Scientist: The target is a bacterial archease domain-containing protein: MNAASGHPNEGGVMETGQASATREARPWGEHLARGPEHWVRGRGRSLEEAFEQAAVALCALVVDRDAVEVREEAELVCEATELDRLLADWLRAVVHKMASRHLLFRCFAVRMDGTRLFGHAFGEPWDRERHPSARDVRGVSLVGTRVCQGADGLWTAECEVEL

The starting binder is an antibody Fv: VH: EVQLQESGPSLVKPSQTLSLTCSVTGVSVTLFKKNWIRKFPGNKFEYMGYIKVSGDTYYNPSLKSRISFTRDTSKNQFYLKLNSVTTEDTATYYCAISVLFIWGAGTTVTVSS VL: DVVMTQSPVSLPVSLGDQASISCRSSQSLVDEDGDTDLHWFLQKPGQSPKLLIYKVSYRFSGVPDRFSGSGSGTDFTFKISRVEAEDLGVYFCFQTVQDPITFGGGTKLEIK

Here is the predicted structure of the unmutated complex.
């Protein structure tokens, strides 16, 4: 699965949570509780996959992902020379798009070229009946971000979040 | 590595229906907005419309219900039908995805008796 | 529909010159996110259109830094700092703030 090609598909665009044991190579997102703080983390074989999954994990703090269908596409662009900053700008752009367009997102496609990130976010308009438990997205604040690649080549994109 | 290619007839007679196919490789068409655009002689582009991820469509009012879009996600293709063509429909037809991020190479269609 | 007016229609240059192309819209291109949805592409004869500049000023993937865009509101400018032979072709602006997407009339960049 190559997120750099904009390869979100019906079954391959990244799910929040864990990969099953039979799908060990799939990218995934997760939530970490570290004392009073919330953390979201995306992991994948590419930087793009890790960024995609970090966004999936972040959006899952706003709404139950299973309640969000894909009906709309939104486009985003970010630029920064440092990866930690680029991740922060990416996640802030996702939050901003949800707030300004009144959208909830289920999955993402990310393509990077040097210091620029071109993103696609997929989801649907917020609907009180379909998404009764969705949080006010404007109450989500990003505290800090970190991007690293392990010796095994696995990328990690993490963000500390205040709700 | 994402590629789009238009295919279909190069010549269509007036009053017939023009049918075009956009074949996509390197990405699934399921999630992206799928667009049709045409370029008339003289470098004048006209946006024809889109089919959204949901399957909902938008058609440029200038085409007045002569047009329809469909898709086949199992073949990774989407389609244009334009009914009741006239010589004024002679153009190069393009498909594109998203907000025109990636375009096909175009296929020239001449409407002539 | 948003009317997009592009000038000049033809822009003869010598290699190495600066080139500047103007695009005006009949109304603001600012969307509900606060972004300005004005973009530029190049079409060379027999080739597919290639996006160059996204949302006024972001160079798209693979676009050299001699290409730039600027502007706000309804007035926008596309510039090439040093024209190269591979830059020849027809440049178009277009807007995506409202359906239908609408295009400028094009500017042909050609050698004097």
């Amino acid at each position: 699965m190559n997120a750099a090609s904009g390869h979100p598909n019906e079954g391959g665009v990244m799910e929040t949570g864990q990969a099953s044991a039979t799908r060990e190579a799939r990218p995934w997102g997760e939530h970490l509780a570290r004392g009073p703080e919330h953390w979201v983390r995306g992991r994948g074989r590419s930087l793009e996959e890790a960024f995609e999954q970090a966004a999936v994990a972040l959006c899952a703090l706003v709404v139950d992902r299973d309640a969000v269908e894909v009906r709309e596409e939104a486009e985003l662009v970010c630029e920064a020379t440092e990866l930690d900053r680029l991740l922060a700008d990416w996640l802030r752009a996702v939050v901003h798009k949800m707030a300004s367009r009144h959208l909830l997102f289920r999955c993402f496609a990310v393509r990077m070229d040097g210091t620029r990130l071109f993103g696609h976010a997929f989801g649907e308009p917020w609907d009180r009946e379909r998404h009764p438990s969705a949080r006010d997205v404007r109450g989500v604040s990003l505290v800090g971000t970190r991007v690293c690649q392990g010796a095994d080549g696995l990328w990690t994109a993490e963000c500390e979040v205040e709700l | 590595e994402v590629q789009l290619q238009e295919s279909g007839p190069s010549l269509v007679k007036p009053s017939q229906t023009l049918s075009l196919t956009c074949s996509v490789t390197g990405v699934s068409v399921t999630l992206f907005k799928k667009n049709w655009i045409r370029k008339f002689p003289g470098n004048k582009f006209e946006y024809m419309g889109y089919i959204k991820v949901s399957g909902d469509t938008y058609y440029n009012p200038s085409l007045k219900s002569r047009i329809s879009f469909t898709r086949d996600t199992s073949k990774n293709q989407f389609y244009l039908k334009l009914n009741s063509v006239t010589t004024e429909d002679t153009a190069t037809y393009y498909c594109a995805i998203s907000v025109l991020f990636i375009w096909g190479a175009g296929t020239t269609v001449t409407v002539s008796s | 529909d948003v009317v997009m007016t592009q000038s000049p229609v033809s822009l003869p240059v010598s290699l190495g010159d600066q080139a500047s192309i103007s695009c005006r819209s009949s109304q603001s291109l600012v969307d509900e996110d606060g972004d300005t949805d004005l973009h530029w592409f190049l079409q060379k004869p027999g080739q597919s259109p290639k996006l160059l500049i996204y949302k006024v000023s972001y160079r798209f993937s693979g676009v050299p830094d001699r290409f730039s865009g600027s502007g706000s509101g309804t007035d926008f400018t596309f510039k090439i700092s040093r024209v190269e032979a591979e830059d020849l072709g027809v440049y178009f602006c277009f807007q995506t703030v409202q359906d239908p997407i609408t295009f400028g009339g094009g500017t042909k960049l050609e050698i004097k």

Where do they meet?

Colleague: VH and the CDR-L2 region of VL cover target strands bearing Glu73, Glu75, Phe118, His120 and Phe122, while CDR-L1 meets a helix bearing Lys97 and Arg101. Every structure and outcome here is a model's prediction, not a measurement. Numbering is sequential along each chain, and residues without a VH or VL label are the target's.

Scientist: VH Gly26, in CDR-H1, has no steady target contact. Does the VH G26R candidate outperform the start?

Colleague: Predicted binding is on par, so the start remains the incumbent, our best so far. The pose shifts, but arginine finds no steady partner either.

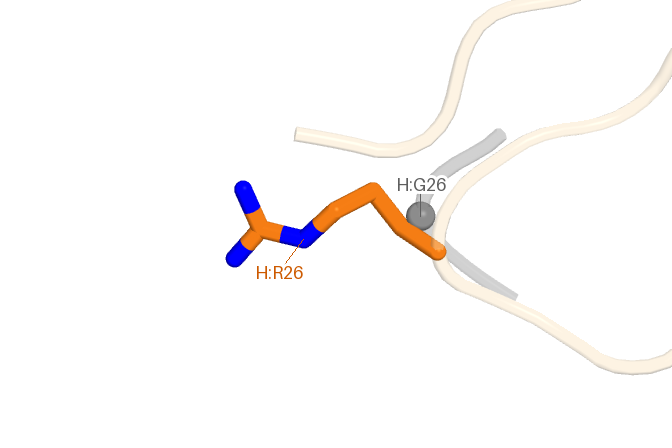
VH G26R, with the old side chain gray and the new orange; target residues, blue in other close-ups, are too distant to draw. The close-ups each come from a single predicted structure, whose polar contacts are dashed; the text follows the consensus of the predictions, so the two can differ.

Scientist: VL Phe60, in CDR-L2, rests on Phe118. What happens with VL F60M?

Colleague: Predicted binding deteriorates sharply, and no reliable pose emerges. Flexible methionine may be a poor replacement for one aromatic ring lying against another.

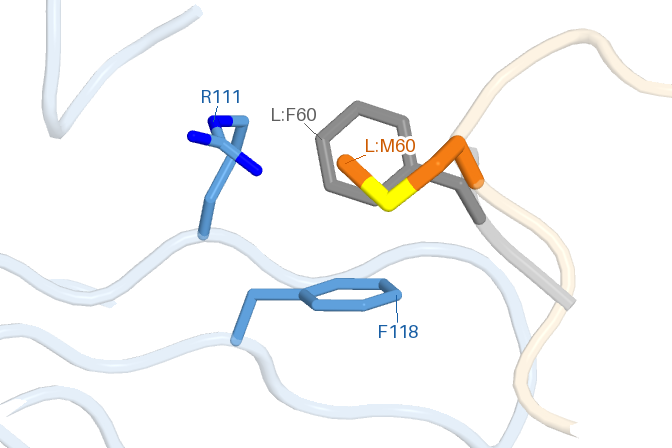
VL F60M beside target Arg111 and Phe118.

Scientist: VL Asp33, in CDR-L1, forms salt bridges with Lys97 and Arg101 and hydrogen bonds with Ser100 and, through backbone, His96. Does VL D33Q make the binder stick better?

Colleague: No, it is predicted to bind far worse, with no dependable pose. Glutamine is both neutral and longer, and either difference could matter.

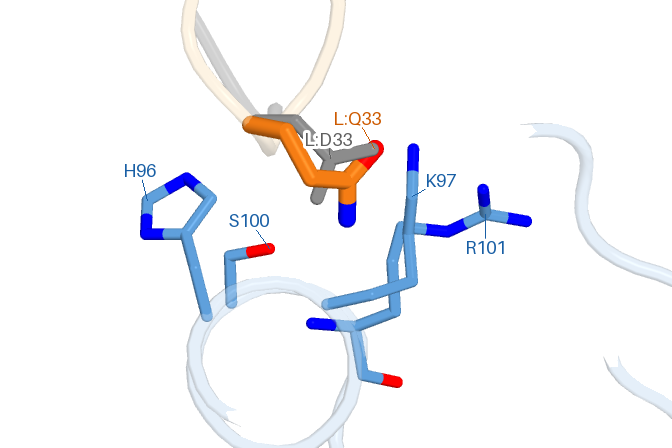
VL D33Q overlaid on the earlier pose, with target His96, Lys97, Ser100 and Arg101.

Scientist: Besides that aspartate, take VH Phe101, in CDR-H3 against Glu75 and His120, and VL Lys55, in CDR-L2 near the similarly charged Lys97. Does VH F101I with VL D33F/K55Y hold on more tightly?

Colleague: Its predicted grip loosens greatly, leaving the pose uncertain. A bulky ring may not fit the aspartate's place, but no single substitution can be blamed.

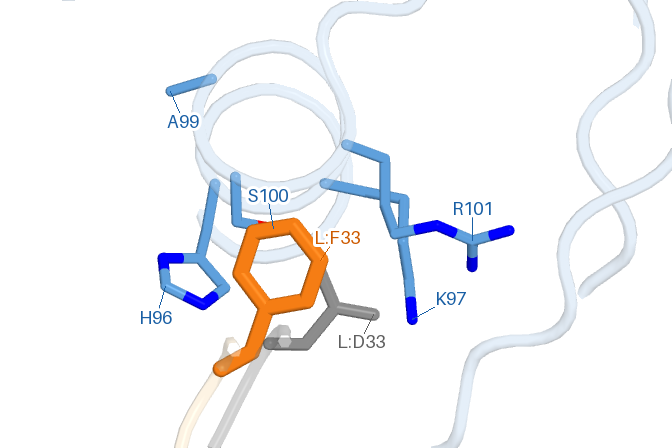
VL D33F overlaid on the earlier pose, with target His96, Lys97, Ser100 and Arg101.

Scientist: VL Arg59, in CDR-L2, makes a backbone hydrogen bond with Arg116, although both are positive. Does VL R59Y outperform the incumbent?

Colleague: It is predicted to underperform. The backbone bond survives and the charge clash goes, but despite gains elsewhere, VH Ser98 loses its bonds to Glu73 and Glu75, and VH Phe101 leaves His120. Those distant losses may outweigh the relief.

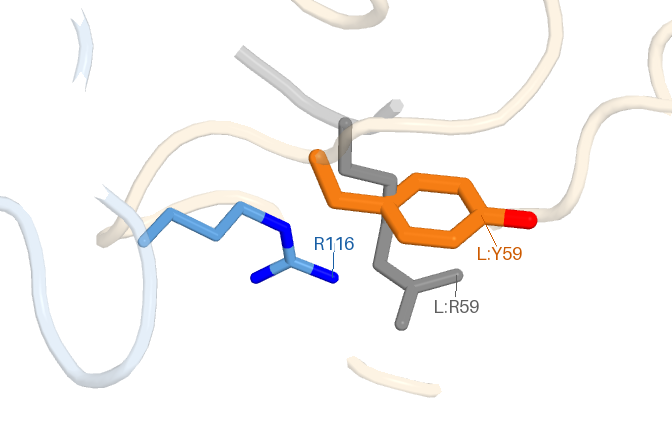
VL R59Y beside target Arg116.

Scientist: In CDR-H3, VH Ser98 hydrogen-bonds to Glu73, Glu75 and His120, while VH Val99 and VH Phe101 lean on Glu75. What happens with VH S98G/V99T/F101M?

Colleague: Modelled binding falls steeply, without a trustworthy pose. Losing serine's hydroxyl is a plausible cause, though this candidate doesn't isolate it.

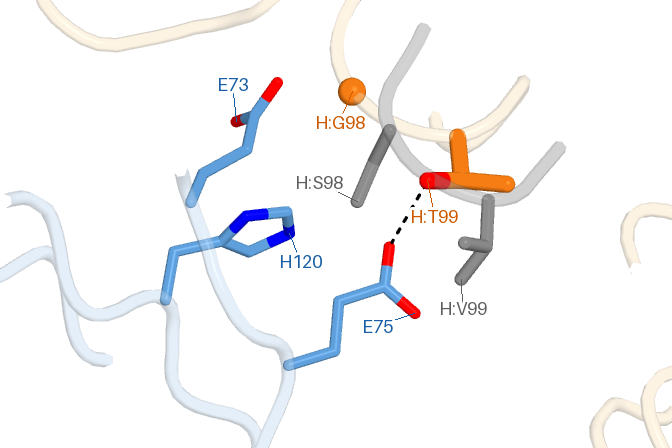
VH S98G/V99T beside target Glu73, Glu75 and His120.

Scientist: VH Leu31, in CDR-H1, touches Pro8 and Phe122. Does changing it along with two of those CDR-H3 residues, as VH L31D/V99L/F101L, improve binding?

Colleague: No, predicted binding is much worse, and the pose is unresolved. A charge on that hydrophobic patch could be costly, but the new leucines may contribute.

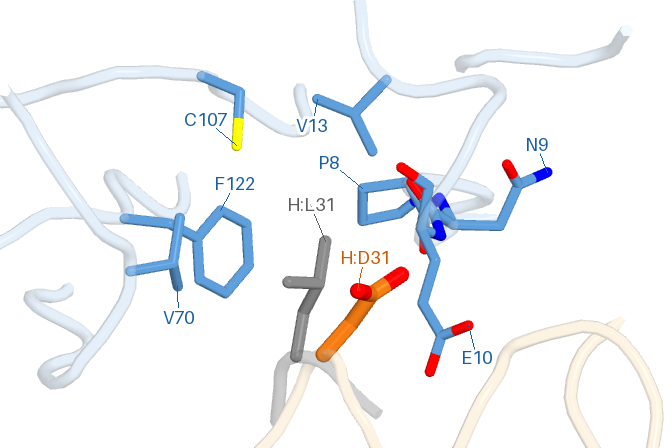
VH L31D overlaid on the earlier pose, near target Pro8, Val70, Cys107 and Phe122.

Scientist: VH Phe32, in CDR-H1, lies against His120 and Phe122. Does VH F32Y hold on more tightly?

Colleague: Yes, the predicted grip tightens, and this becomes the incumbent. Tyrosine keeps the same partners while adding a hydroxyl, so the contacts don't explain the gain.

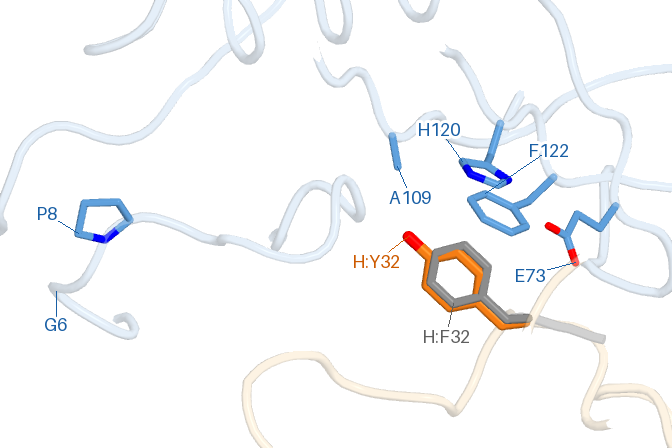
VH F32Y near target Glu73, His120 and Phe122.

Scientist: VH Phe101 still touches Glu75 and His120. Does adding VH F101Q beat the new incumbent?

Colleague: No, it underperforms in the prediction. Glutamine only grazes Arg111 and His120, suggesting that a polar amide fills this spot less well than a hydrophobic group.

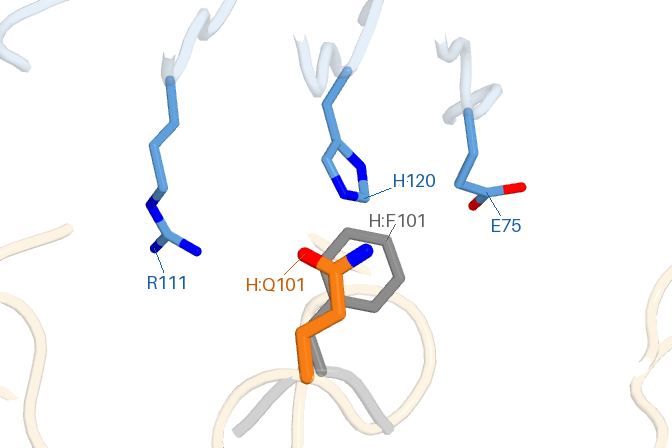
VH F101Q beside target Glu75, Arg111 and His120.

Scientist: VH Val53, in CDR-H2, contacts Val70 and Arg71. What happens with VH V53P?

Colleague: Predicted binding improves greatly, and the substitution is carried forward. Proline keeps both contacts and adds Glu72, while VH Ser54 gains a backbone-to-backbone hydrogen bond with Arg71, though VH Ser98 loses its bond to Glu75. Proline's restricted backbone probably holds the loop in a shape that suits the target strand.

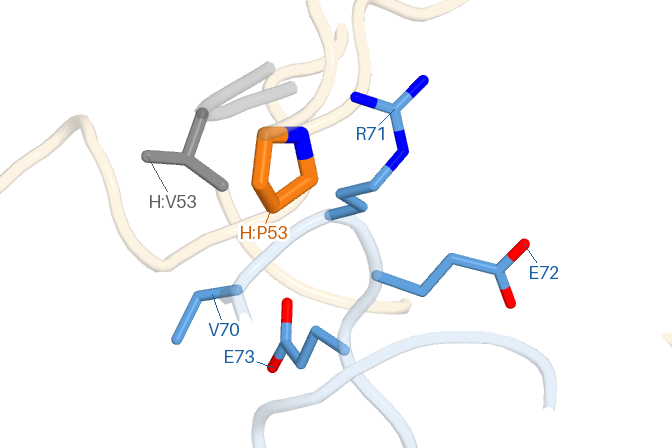
VH V53P beside target Val70, Arg71, Glu72 and Glu73.

Scientist: VL Asp33 still bridges to Lys97 and Arg101. Does VL D33G make the binder stick better?

Colleague: No, computed binding stays roughly level, and the incumbent stands. Glycine keeps only the backbone bond to His96, and VL Asp31 also loses a salt bridge to Arg101. The charge therefore seems dispensable in this design, and glutamine's earlier problem may have been size or backbone preference.

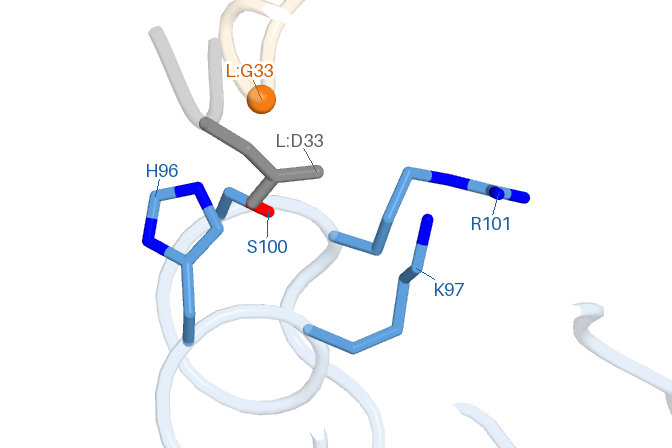
VL D33G beside target His96, Lys97, Ser100 and Arg101.

Scientist: VH Ser98 now bonds to Glu73 and His120 and touches Glu75. Does VH S98K hold on more tightly?

Colleague: Its modelled grip is far looser. Lysine touches His120 but pairs with neither glutamate, and VH Phe101 loses its packing. There is probably too little room for a long side chain, however suitable its charge.

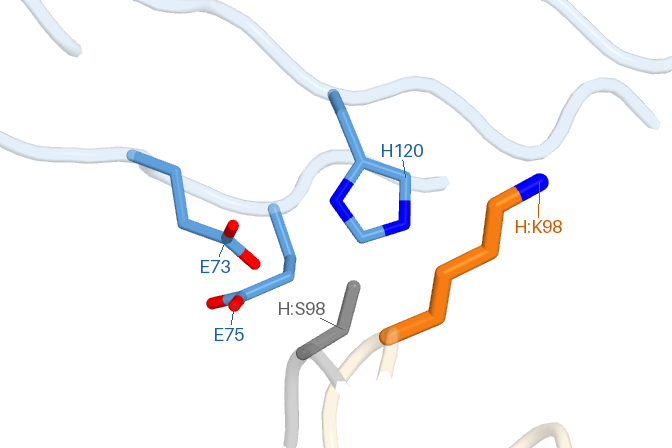
VH S98K beside target Glu73, Glu75 and His120.

Scientist: Does VH S98G, which removes that same hydrogen-bonding side chain, outperform the incumbent?

Colleague: It is predicted to fall far short, with no convincing pose. Being small is apparently not enough, which points to serine's hydroxyl, although glycine may also loosen the loop.

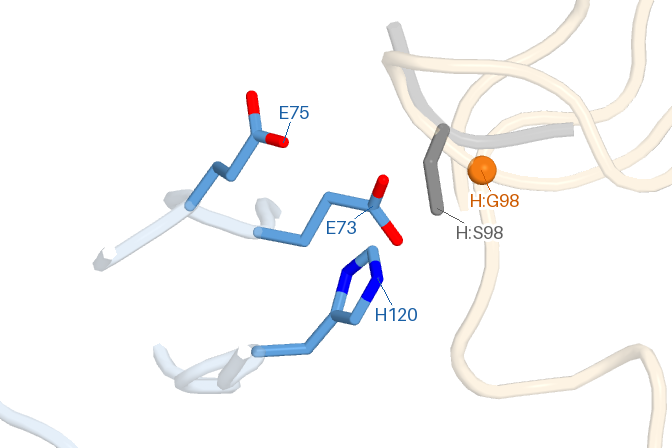
VH S98G beside target Glu73, Glu75 and His120.

Scientist: VL Tyr58, in CDR-L2, covers Val77. What happens with VL Y58M?

Colleague: Expected binding deteriorates severely. Methionine touches Glu79 instead, and VH loses contacts with Glu72 and Glu73. The ring on Val77 may help seat the whole Fv.

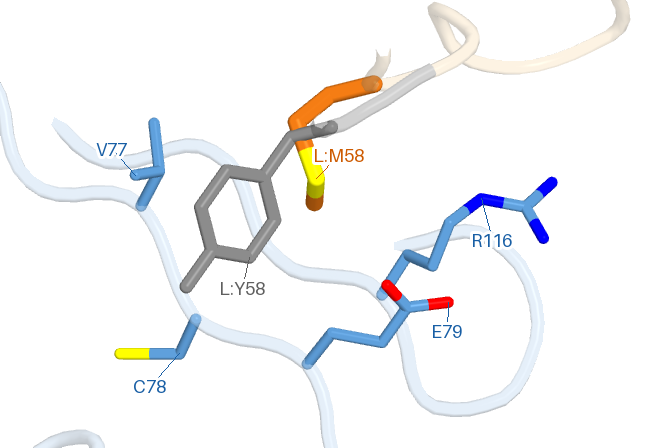
VL Y58M beside target Val77, Cys78, Glu79 and Arg116.

Scientist: VH Leu31 now touches Val70 and Phe122, VH Val99 has packing and a backbone bond with Glu75, and VH Phe101 meets Glu75 and His120. Does VH L31F/V99T/F101M stick better?

Colleague: Yes, predicted binding improves, making this the incumbent. The new phenylalanine also reaches His7, Pro8 and Cys107, threonine adds a hydrogen bond to Glu75, and methionine retains only Glu75. Nearby, VH Ser28 gains a backbone bond with Gly6 and contact with His7. Broader packing and the added hydroxyl may both help, but their shares can't be separated.

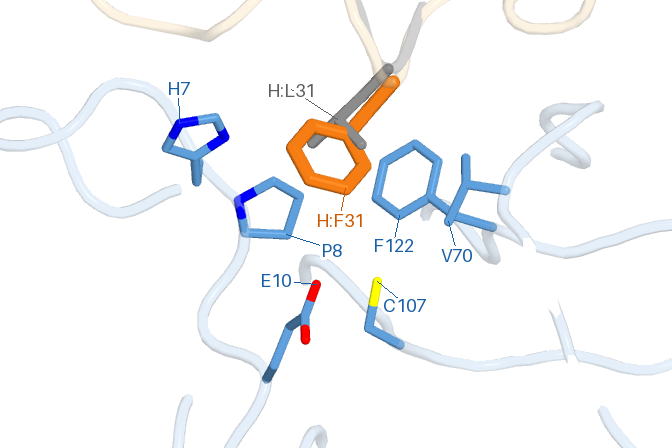
VH L31F near target His7, Pro8, Val70, Cys107 and Phe122.

Scientist: VH Gly26 now brushes the target's N-terminus, VH Val27 rests on Met1, and VL Ser61, in CDR-L2, skims Asp113 and Phe118. Does VH G26Y/V27H with VL S61N hold on more tightly?

Colleague: No, its predicted grip loosens. Asparagine settles against Asp113, but tyrosine finds no steady partner and histidine only grazes Arg111. CDR-H1 loses contacts with Met1, Gly6 and His7, which may explain the decline without singling out one substitution.

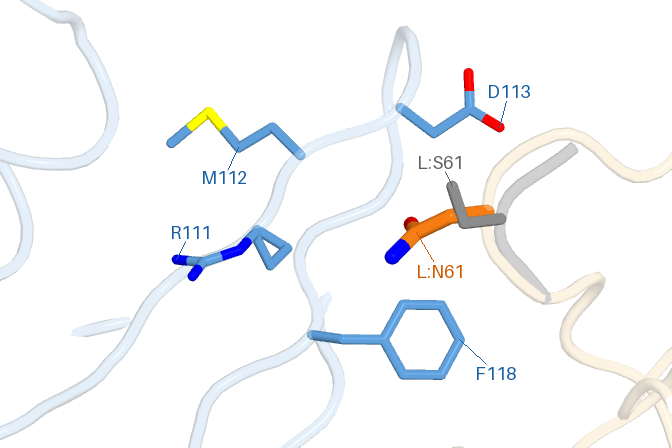
VL S61N beside target Arg111, Met112, Asp113 and Phe118.

Scientist: Which design is best overall?

Colleague: The one carrying VH L31F/F32Y/V53P/V99T/F101M, with VL unchanged, which is predicted to bind far better than the start: VH: EVQLQESGPSLVKPSQTLSLTCSVTGVSVTFYKKNWIRKFPGNKFEYMGYIKPSGDTYYNPSLKSRISFTRDTSKNQFYLKLNSVTTEDTATYYCAISTLMIWGAGTTVTVSS VL: DVVMTQSPVSLPVSLGDQASISCRSSQSLVDEDGDTDLHWFLQKPGQSPKLLIYKVSYRFSGVPDRFSGSGSGTDFTFKISRVEAEDLGVYFCFQTVQDPITFGGGTKLEIK

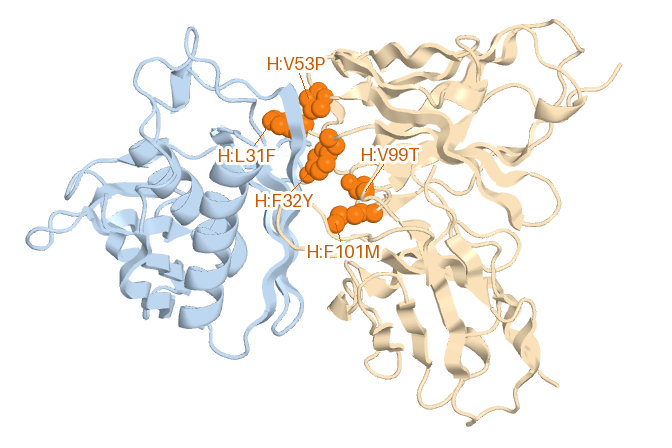
The final complex, with the target pale blue, the binder pale orange and side chains that differ from the start as orange spheres.

Scientist: What does this target want from a binder?

Colleague: In VH, the predictions favor proline at 53 beside Val70 to Glu72, tyrosine at 32 against His120 and Phe122, and serine at 98 bonding to Glu73. As a group, they also favor VH Phe31 on the hydrophobic patch around Pro8 and Phe122, with VH Thr99 and VH Met101 at Glu75. In VL, they favor keeping aromatic rings at 58 and 60, over Val77 and Phe118, and arginine at 59. Acidic CDR-L1 complements the basic helix, yet VL position 33 accepts glycine as well as aspartate.

They argue against glutamine at VL 33 or VH 101, lysine or glycine at VH 98, and changes that pull CDR-H1 off the target's N-terminal loop. On this surface, fit appears to be a better guide than charge matching alone.